# Reading a nanobody interface with a PqqD family chaperone

The target is a PqqD family peptide modification chaperone from Terriglobus albidus: MFSAEGGSMSSDSMSPDSMSPDSMTPDSIPQMTPGYRLHPTQDVVLIPEGVLELSGPSRDILLEVDGRRTVREIVHNLAAKYEGADENEMLDDVVALLGRLAERGVLQG

The starting binder is a nanobody (VHH): QVQLVESGGGLVQAEGSLRLSCLVSGDLFSLYTLGWYRQAPGKQREFVARIDARGSTEYADSVRGRFTISKDNSKKTLYLQMGSLQPEDTAVYYCRLEQSPPYWGQGTQVTVSS

Structure prediction before any mutation:
Amino acid sequence: MFSAEGGSMSSDSMSPDSMSPDSMTPDSIPQMTPGYRLHPTQDVVLIPEGVLELSGPSRDILLEVDGRRTVREIVHNLAAKYEGADENEMLDDVVALLGRLAERGVLQG
Amino acid sequence: QVQLVESGGGLVQAEGSLRLSCLVSGDLFSLYTLGWYRQAPGKQREFVARIDARGSTEYADSVRGRFTISKDNSKKTLYLQMGSLQPEDTAVYYCRLEQSPPYWGQGTQVTVSS
Repeated sequence: MFSAEGGSMSSDSMSPDSMSPDSMTPDSIPQMTPGYRLHPTQDVVLIPEGVLELSGPSRDILLEVDGRRTVREIVHNLAAKYEGADENEMLDDVVALLGRLAERGVLQG
Repeated sequence: QVQLVESGGGLVQAEGSLRLSCLVSGDLFSLYTLGWYRQAPGKQREFVARIDARGSTEYADSVRGRFTISKDNSKKTLYLQMGSLQPEDTAVYYCRLEQSPPYWGQGTQVTVSS
């Protein structure tokens, strides 16, 4: 799995209004791209060219992606597993992860 | 992949203090459980401390009360504040992402002189 934080602009240079329709936000409703699916038991996504490896937290998050709930709702439901964690920081991290997966074509929303 | 890079090691006199940092290049830093381990020459790598997503901490008995693990989610950085250092604390210190399979940093040398 490739997962990187370092390419994002974390300064005030980012603008939600200038972003393309594929930008992930807390109010986005993510969905797995047709033909991509989470492996039933392993921490991987099945993709046309093979597998995409996930970290353990990534699998937990993707299990909640259903095309019906916003990212914010998904994070709220996951918060019990990570009791005591800052939900807003979790939300920022989950938005970043789902955004990168969407850039790779794994998700829509 | 997640990469971990330690810094802040060096030479310090006994009873001194040192703060180690570990920069983590993963999207889910706030959700990670992260730890510090160390390996003295000729010894097996041993657990030092860990901190989970909730901020709950665990310490090896040999460092409890002298070392403090912490993190800064906004900087994606894990810290180890080491106080009351003794020569037996001399080791290479590694940060580790606690998962299966784990990810390790390359380590930073800490040398405590008497």

Residues are numbered sequentially along each chain, rather than by an antibody scheme. All structures and binding outcomes here are computer predictions, not measurements.

The target site combines helical residues (S58, I61, E89, M90, D93, V94, L97 and R100) with loop residues, including S55 to P57, Y82 and E83. The nanobody's CDR1 lies across it, with L28 and L31 against mostly nonpolar surface and D27 and S30 meeting charged side chains. CDR2 sits by the target's Y82, while the framework's N73 and K76 reach the target's E89 and D93.

Each variant mutates the nanobody and is compared with the best design so far, initially the starting sequence.

## L31S

With L31S in CDR1, the modelled interaction gets weaker. The leucine rests against the target's P57, Y82 and M90, whereas the serine variant cannot be placed reliably. A small, polar side chain is probably a poor match for this greasy patch.

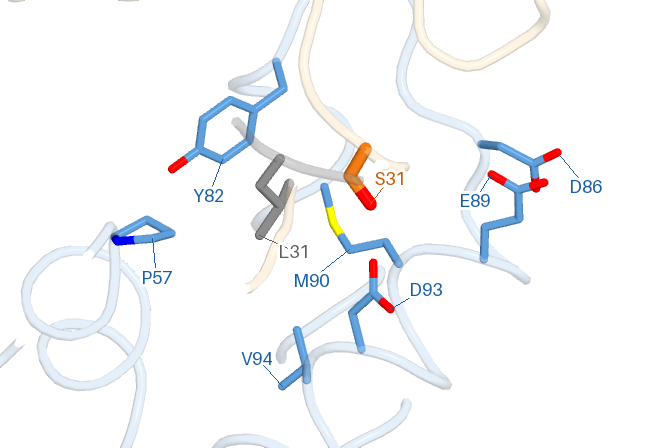
L31S near target P57, Y82 and M90, with the old side chain gray, the new one orange and target residues blue. These views use one predicted model apiece and draw its polar contacts as dashes; the text counts only contacts that most of the models share.

## A53S

A53S, in CDR2, ranks lower. Alanine touches the target's Y82, and with serine the binding position becomes uncertain. The added hydroxyl may have no good partner beside the aromatic ring.

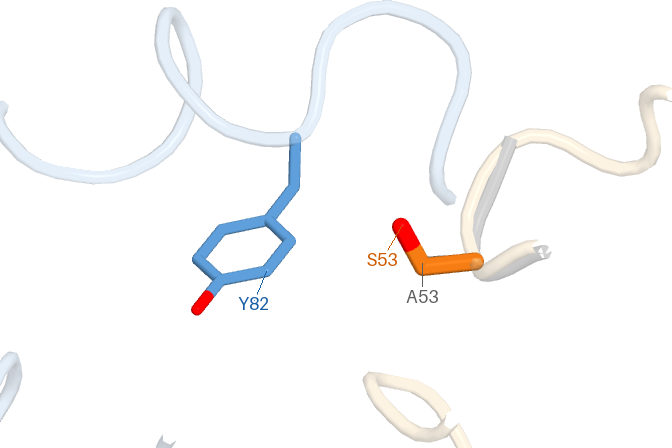
A53S beside target Y82, with the variant laid onto the earlier pose.

## A53G

The modelled interface deteriorates with A53G. Glycine removes the methyl group that meets the target's Y82, and no dependable pose emerges. Together with serine, this suggests a preference for a small nonpolar side chain here.

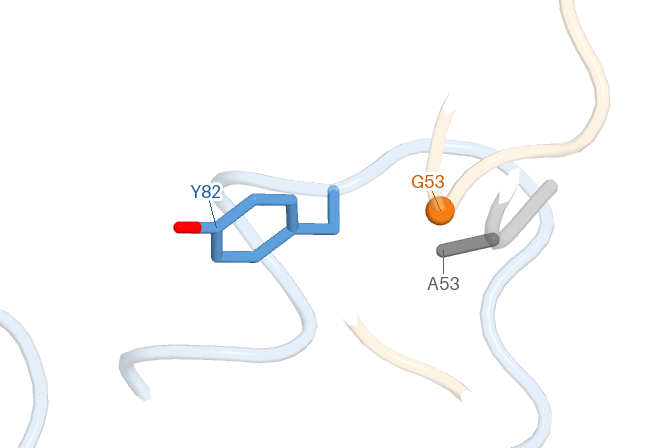
A53G beside target Y82.

## G26V

G26V, in CDR1, ranks lower. The glycine has no consistent contact with the target and the valine variant has no clear pose, so contacts offer no explanation. Branched valine might restrict a backbone shape that glycine allows.

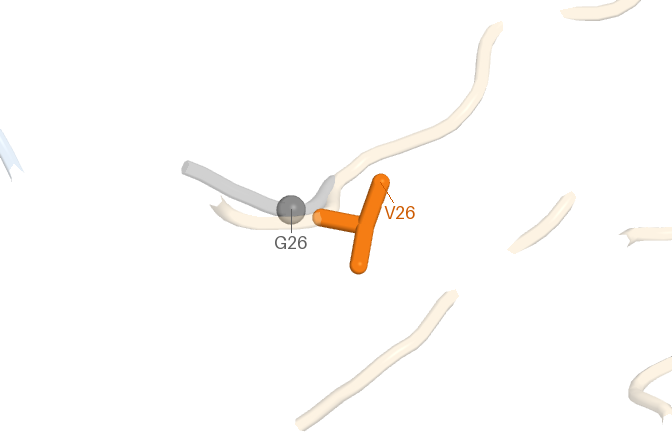
G26V, with no target residue close enough to draw.

## Y32K

Y32K weakens the modelled interaction. This CDR1 tyrosine leans on the target's P57, and with lysine the placement is unreliable. Aromatic rings pair well with proline, an arrangement that a flexible, charged chain is unlikely to reproduce.

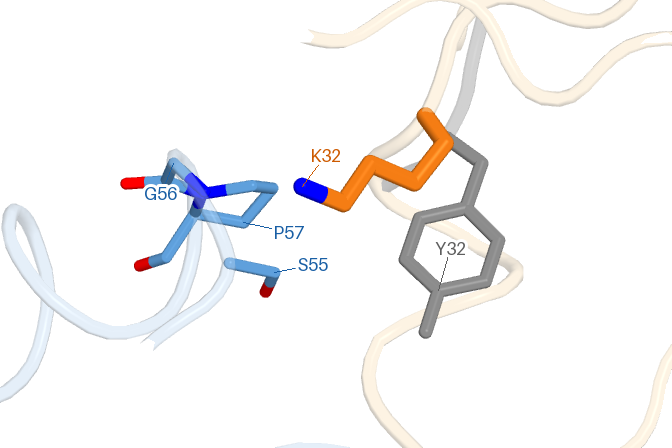
Y32K near target S55, G56 and P57, laid onto the earlier pose.

## S30E

For S30E in CDR1, the modelled interface deteriorates. The serine touches the target's E89 and hydrogen-bonds to its D93 through both backbone and side chain. The glutamate variant finds no convincing pose, plausibly because it replaces a hydrogen-bond donor with a negative charge beside acidic residues.

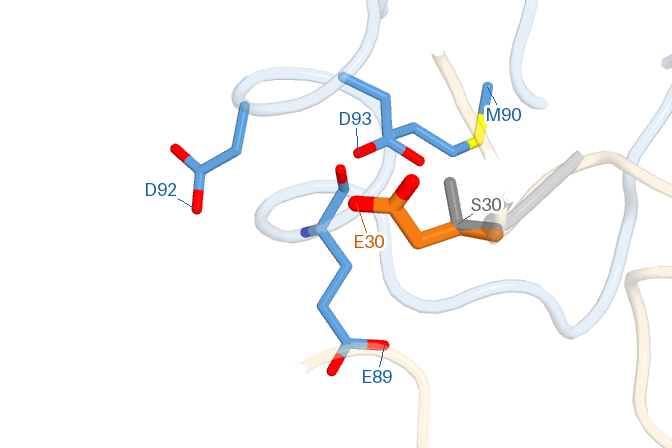
S30E near target E89 and D93, laid onto the earlier pose.

## L31A

L31A ranks lower. Leucine's contacts with the target's P57, Y82 and M90 give way to an uncertain placement. Alanine is nonpolar but short, which suggests that this patch needs bulk as well as hydrophobicity.

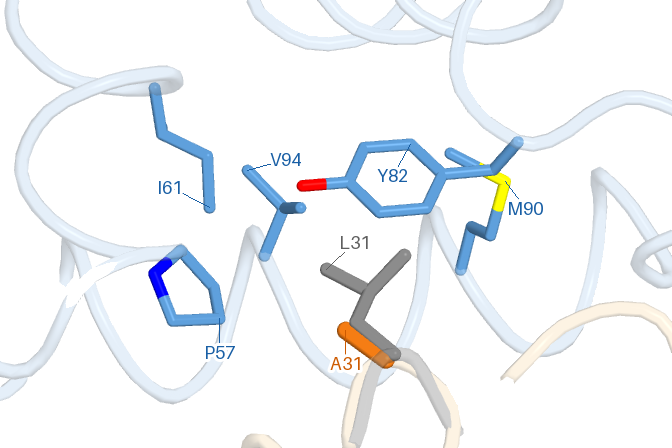
L31A near target P57, Y82 and M90, laid onto the earlier pose.

## R54N

The modelled interaction gets weaker with R54N in CDR2. Arginine lies along the target's Y82 and E83, where a long, positive side chain suits an aromatic ring and an acidic neighbor. Asparagine lacks both reach and charge, perhaps explaining why its pose is unresolved.

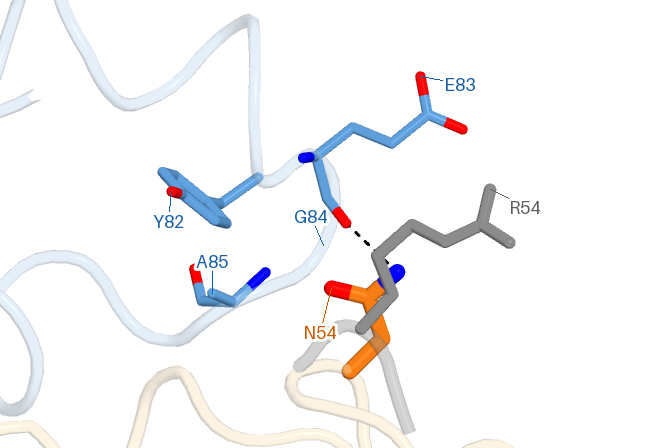
R54N near target Y82 and E83.

## Q99N

With Q99N in CDR3, the modelled interaction gets much stronger. Glutamine only grazes the target's S55 and G56, while asparagine settles against G56 and the nanobody shifts position. The amide, shorter by one carbon, may let CDR3 sit closer to this loop, though the local contact alone hardly explains so large a gain.

Q99N is carried forward in the best design so far.

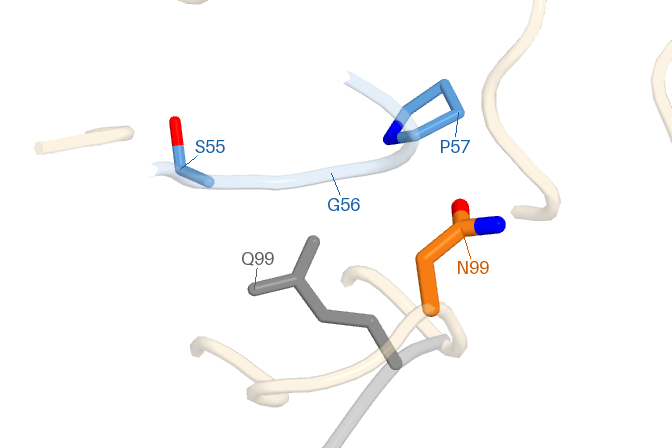
Q99N near target S55, G56 and P57.

## L31K

L31K ranks far lower. Leucine still meets the target's P57, Y82 and M90 in the shifted pose, but the lysine variant has no trustworthy placement. Lysine supplies length, yet burying its charge in this patch is probably costly.

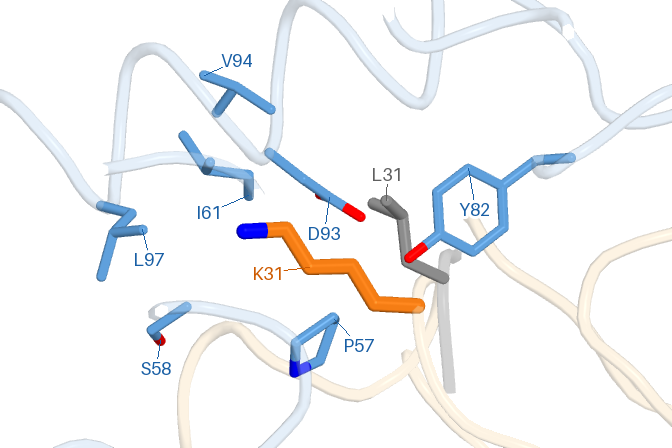
L31K near target P57, Y82 and D93, laid onto the earlier pose.

## Y32Q

The modelled interface deteriorates sharply with Y32Q. Tyrosine now covers the target's G56 as well as P57, and glutamine leaves the pose in doubt. Like lysine, it lacks a broad, flat face to lay against this loop.

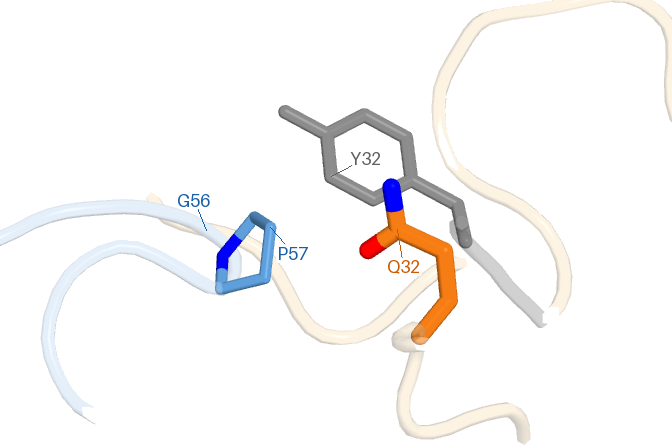
Y32Q beside target G56 and P57.

## D27Y

D27Y, in CDR1, makes the modelled interaction much weaker. Aspartate touches the target's L97 and R100 and forms a salt bridge with the arginine. Tyrosine stays against R100 and trades L97 for A96, but the charge pairing is gone. Extra surface appears to be a poor substitute for it.

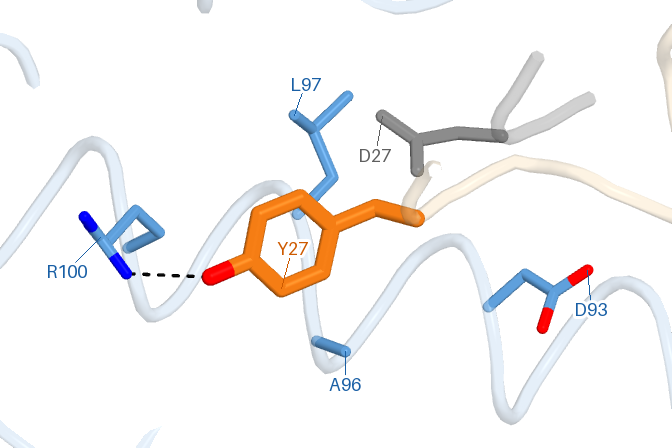
D27Y near target A96, L97 and R100.

## L28F

L28F leaves the ranking about the same, so the best design so far keeps its leucine. That CDR1 side chain nestles among the target's P57, S58, I61, D93, V94 and L97. Phenylalanine retains P57, D93 and L97, but exchanges the others for A96 and R100.

The pose shifts too. The binder's L31 moves from the target's Y82 and M90 to I61 and D93, its S30 picks up M90, and its D27 leaves L97. The larger ring seems to be accommodated through a rearrangement whose gains and losses roughly cancel.

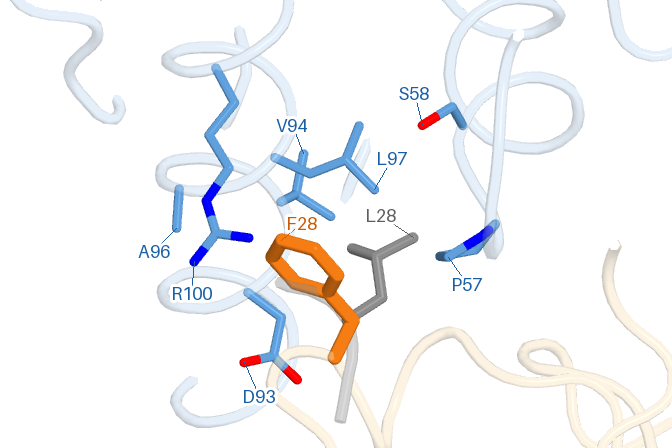
L28F near target P57, D93, A96, L97 and R100.

## F29L

F29L, in CDR1, ranks far lower. Phenylalanine only brushes the target's D93, yet the leucine variant cannot be positioned with confidence. So slight a contact does not explain the drop. The ring may instead support the shape of CDR1 from within.

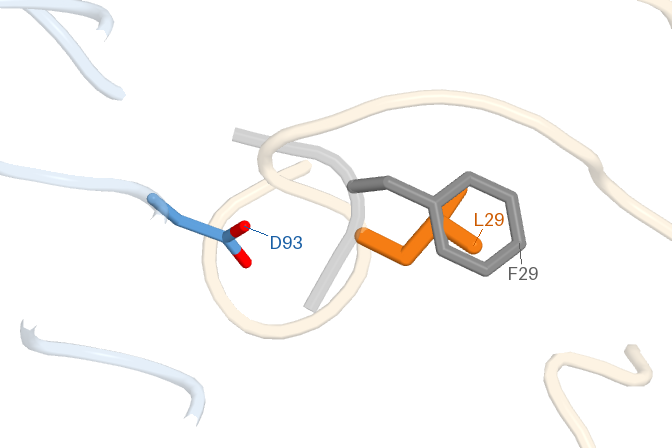
F29L near target D93.

## D27I

With D27I, the modelled interface deteriorates severely. Aspartate's contact with the target's L97 and salt bridge to R100 give way to an unsettled pose. Isoleucine, like tyrosine, cannot pair with arginine's charge, strengthening the case for an acidic residue here.

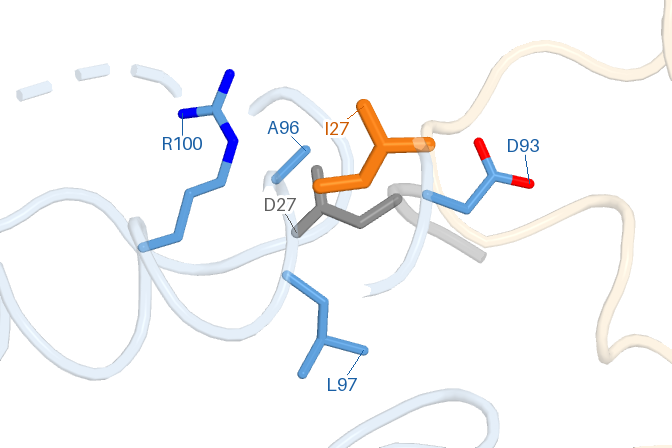
D27I near target L97 and R100.

## L28P

The modelled interaction gets far weaker with L28P. Proline keeps the target's P57 and I61 but loses S58, D93, V94 and L97. Elsewhere, the binder's L31 gains I61, its N99 slides from G56 to P57, and its D27 comes close to the like-charged D93. Proline probably fills too little of the pocket and may distort the loop.

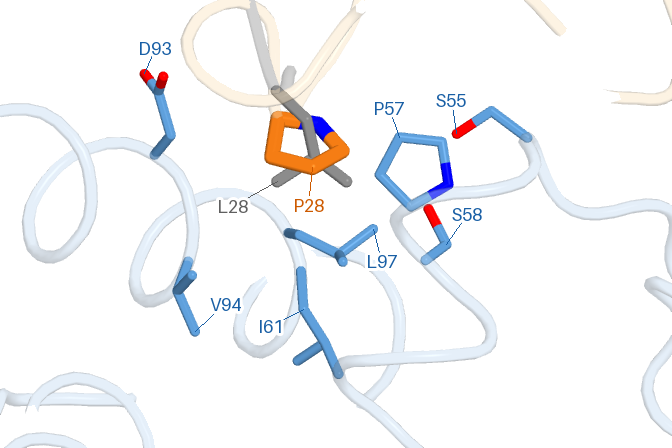
L28P near target P57, I61, D93, V94 and L97.

## Y32L

Y32L ranks lower. Leucine maintains tyrosine's contact with the target's P57 but loses G56. Its drop is milder than glutamine's from the same design, suggesting that nonpolar character helps, while an aromatic ring covers the loop more fully.

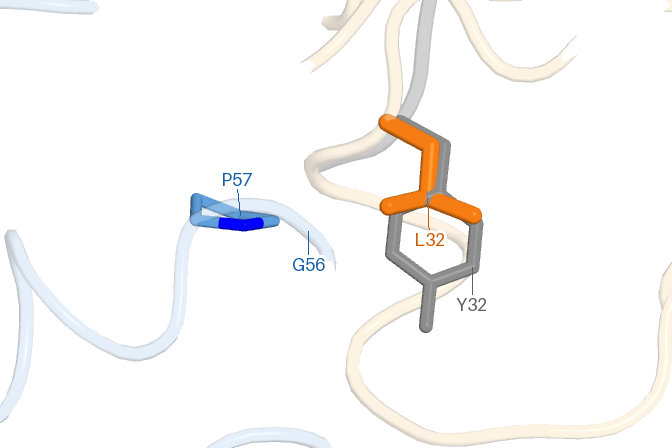
Y32L beside target G56 and P57.

## S100G

The modelled interface improves with S100G in CDR3. Serine and glycine both merely skim the target's D43 and G56, but the neighboring binder residue P101 now rests against D43. Glycine's flexibility or small size may let the loop settle into that contact.

S100G joins Q99N in the best design so far.

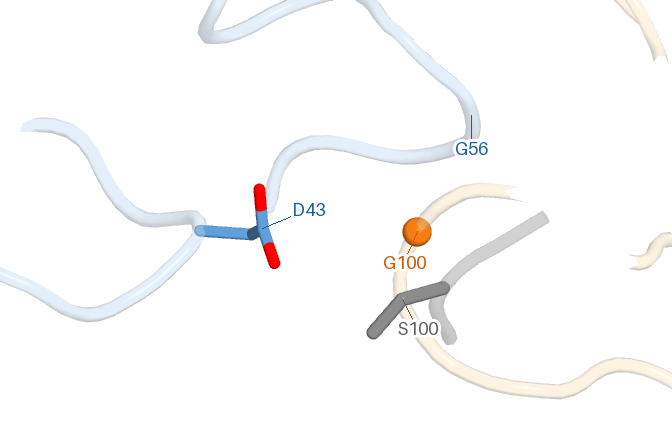
S100G near target D43 and G56.

## R54M

R54M ranks far lower. Methionine keeps arginine's contact with the target's Y82 and reaches L78, but loses E83. The binder's L31 gains the target's D93 and V94 and its N99 gains P57, while its D27 loses L97 and its L28 loses S58 and V94. Since both long and short neutral replacements fare worse, positive charge near E83 may matter.

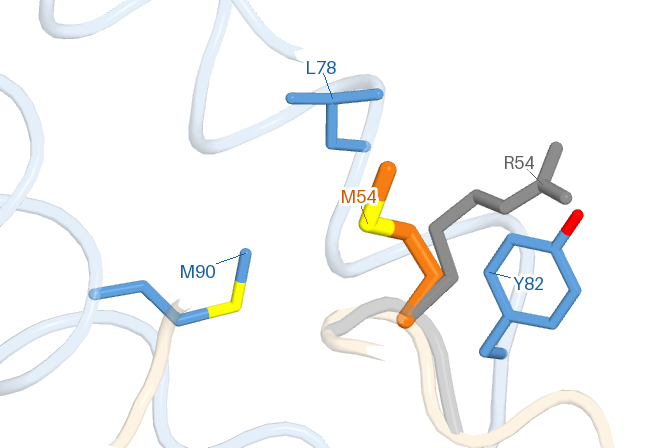
R54M near target L78, Y82 and M90, with the old binder laid onto the new pose.

## The final design

The best design overall carries Q99N and S100G: QVQLVESGGGLVQAEGSLRLSCLVSGDLFSLYTLGWYRQAPGKQREFVARIDARGSTEYADSVRGRFTISKDNSKKTLYLQMGSLQPEDTAVYYCRLENGPPYWGQGTQVTVSS

It ranks far higher than the start, although its predicted interface is only moderately confident. CDR1 and CDR2 keep their original sequences. In this model, the binder's F29 backbone hydrogen-bonds to the target's D93, and its P101 and Y103 touch the target's D43 and S55, respectively.

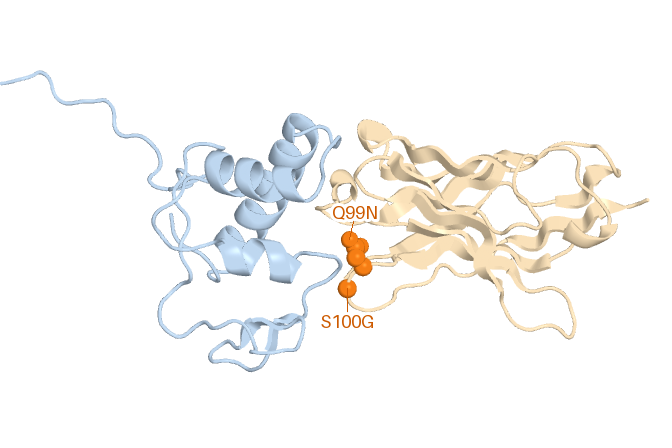
The final complex, with the target pale blue, the binder pale orange and the Q99N and S100G changes marked by orange spheres.

## What the predictions favor at this site

The predictions favor an interface carried mainly by CDR1. Binder positions 28 and 31 want substantial hydrophobic side chains for the surface formed by the target's P57, Y82, M90, V94 and L97. Leucine suits both, and phenylalanine is tolerated at 28. Position 32 prefers tyrosine against the target's G56 and P57.

Around that core, they favor the binder's D27 opposite the target's R100, and its small, hydrogen-bonding S30 at the target's D93. In CDR2, A53 offers a small nonpolar contact with the target's Y82, and R54 a long, positive side chain along Y82 and E83. CDR3 does better with the shorter N99 and flexible G100 near the target's G56 and D43.

In the binder, the models argue against small or charged residues at 31, proline at 28, nonaromatic replacements at 32, a negative charge at 30, and losing the charges at 27 or 54. They also favor keeping G26 and F29, which may shape CDR1 even though their side chains offer little or nothing to the target.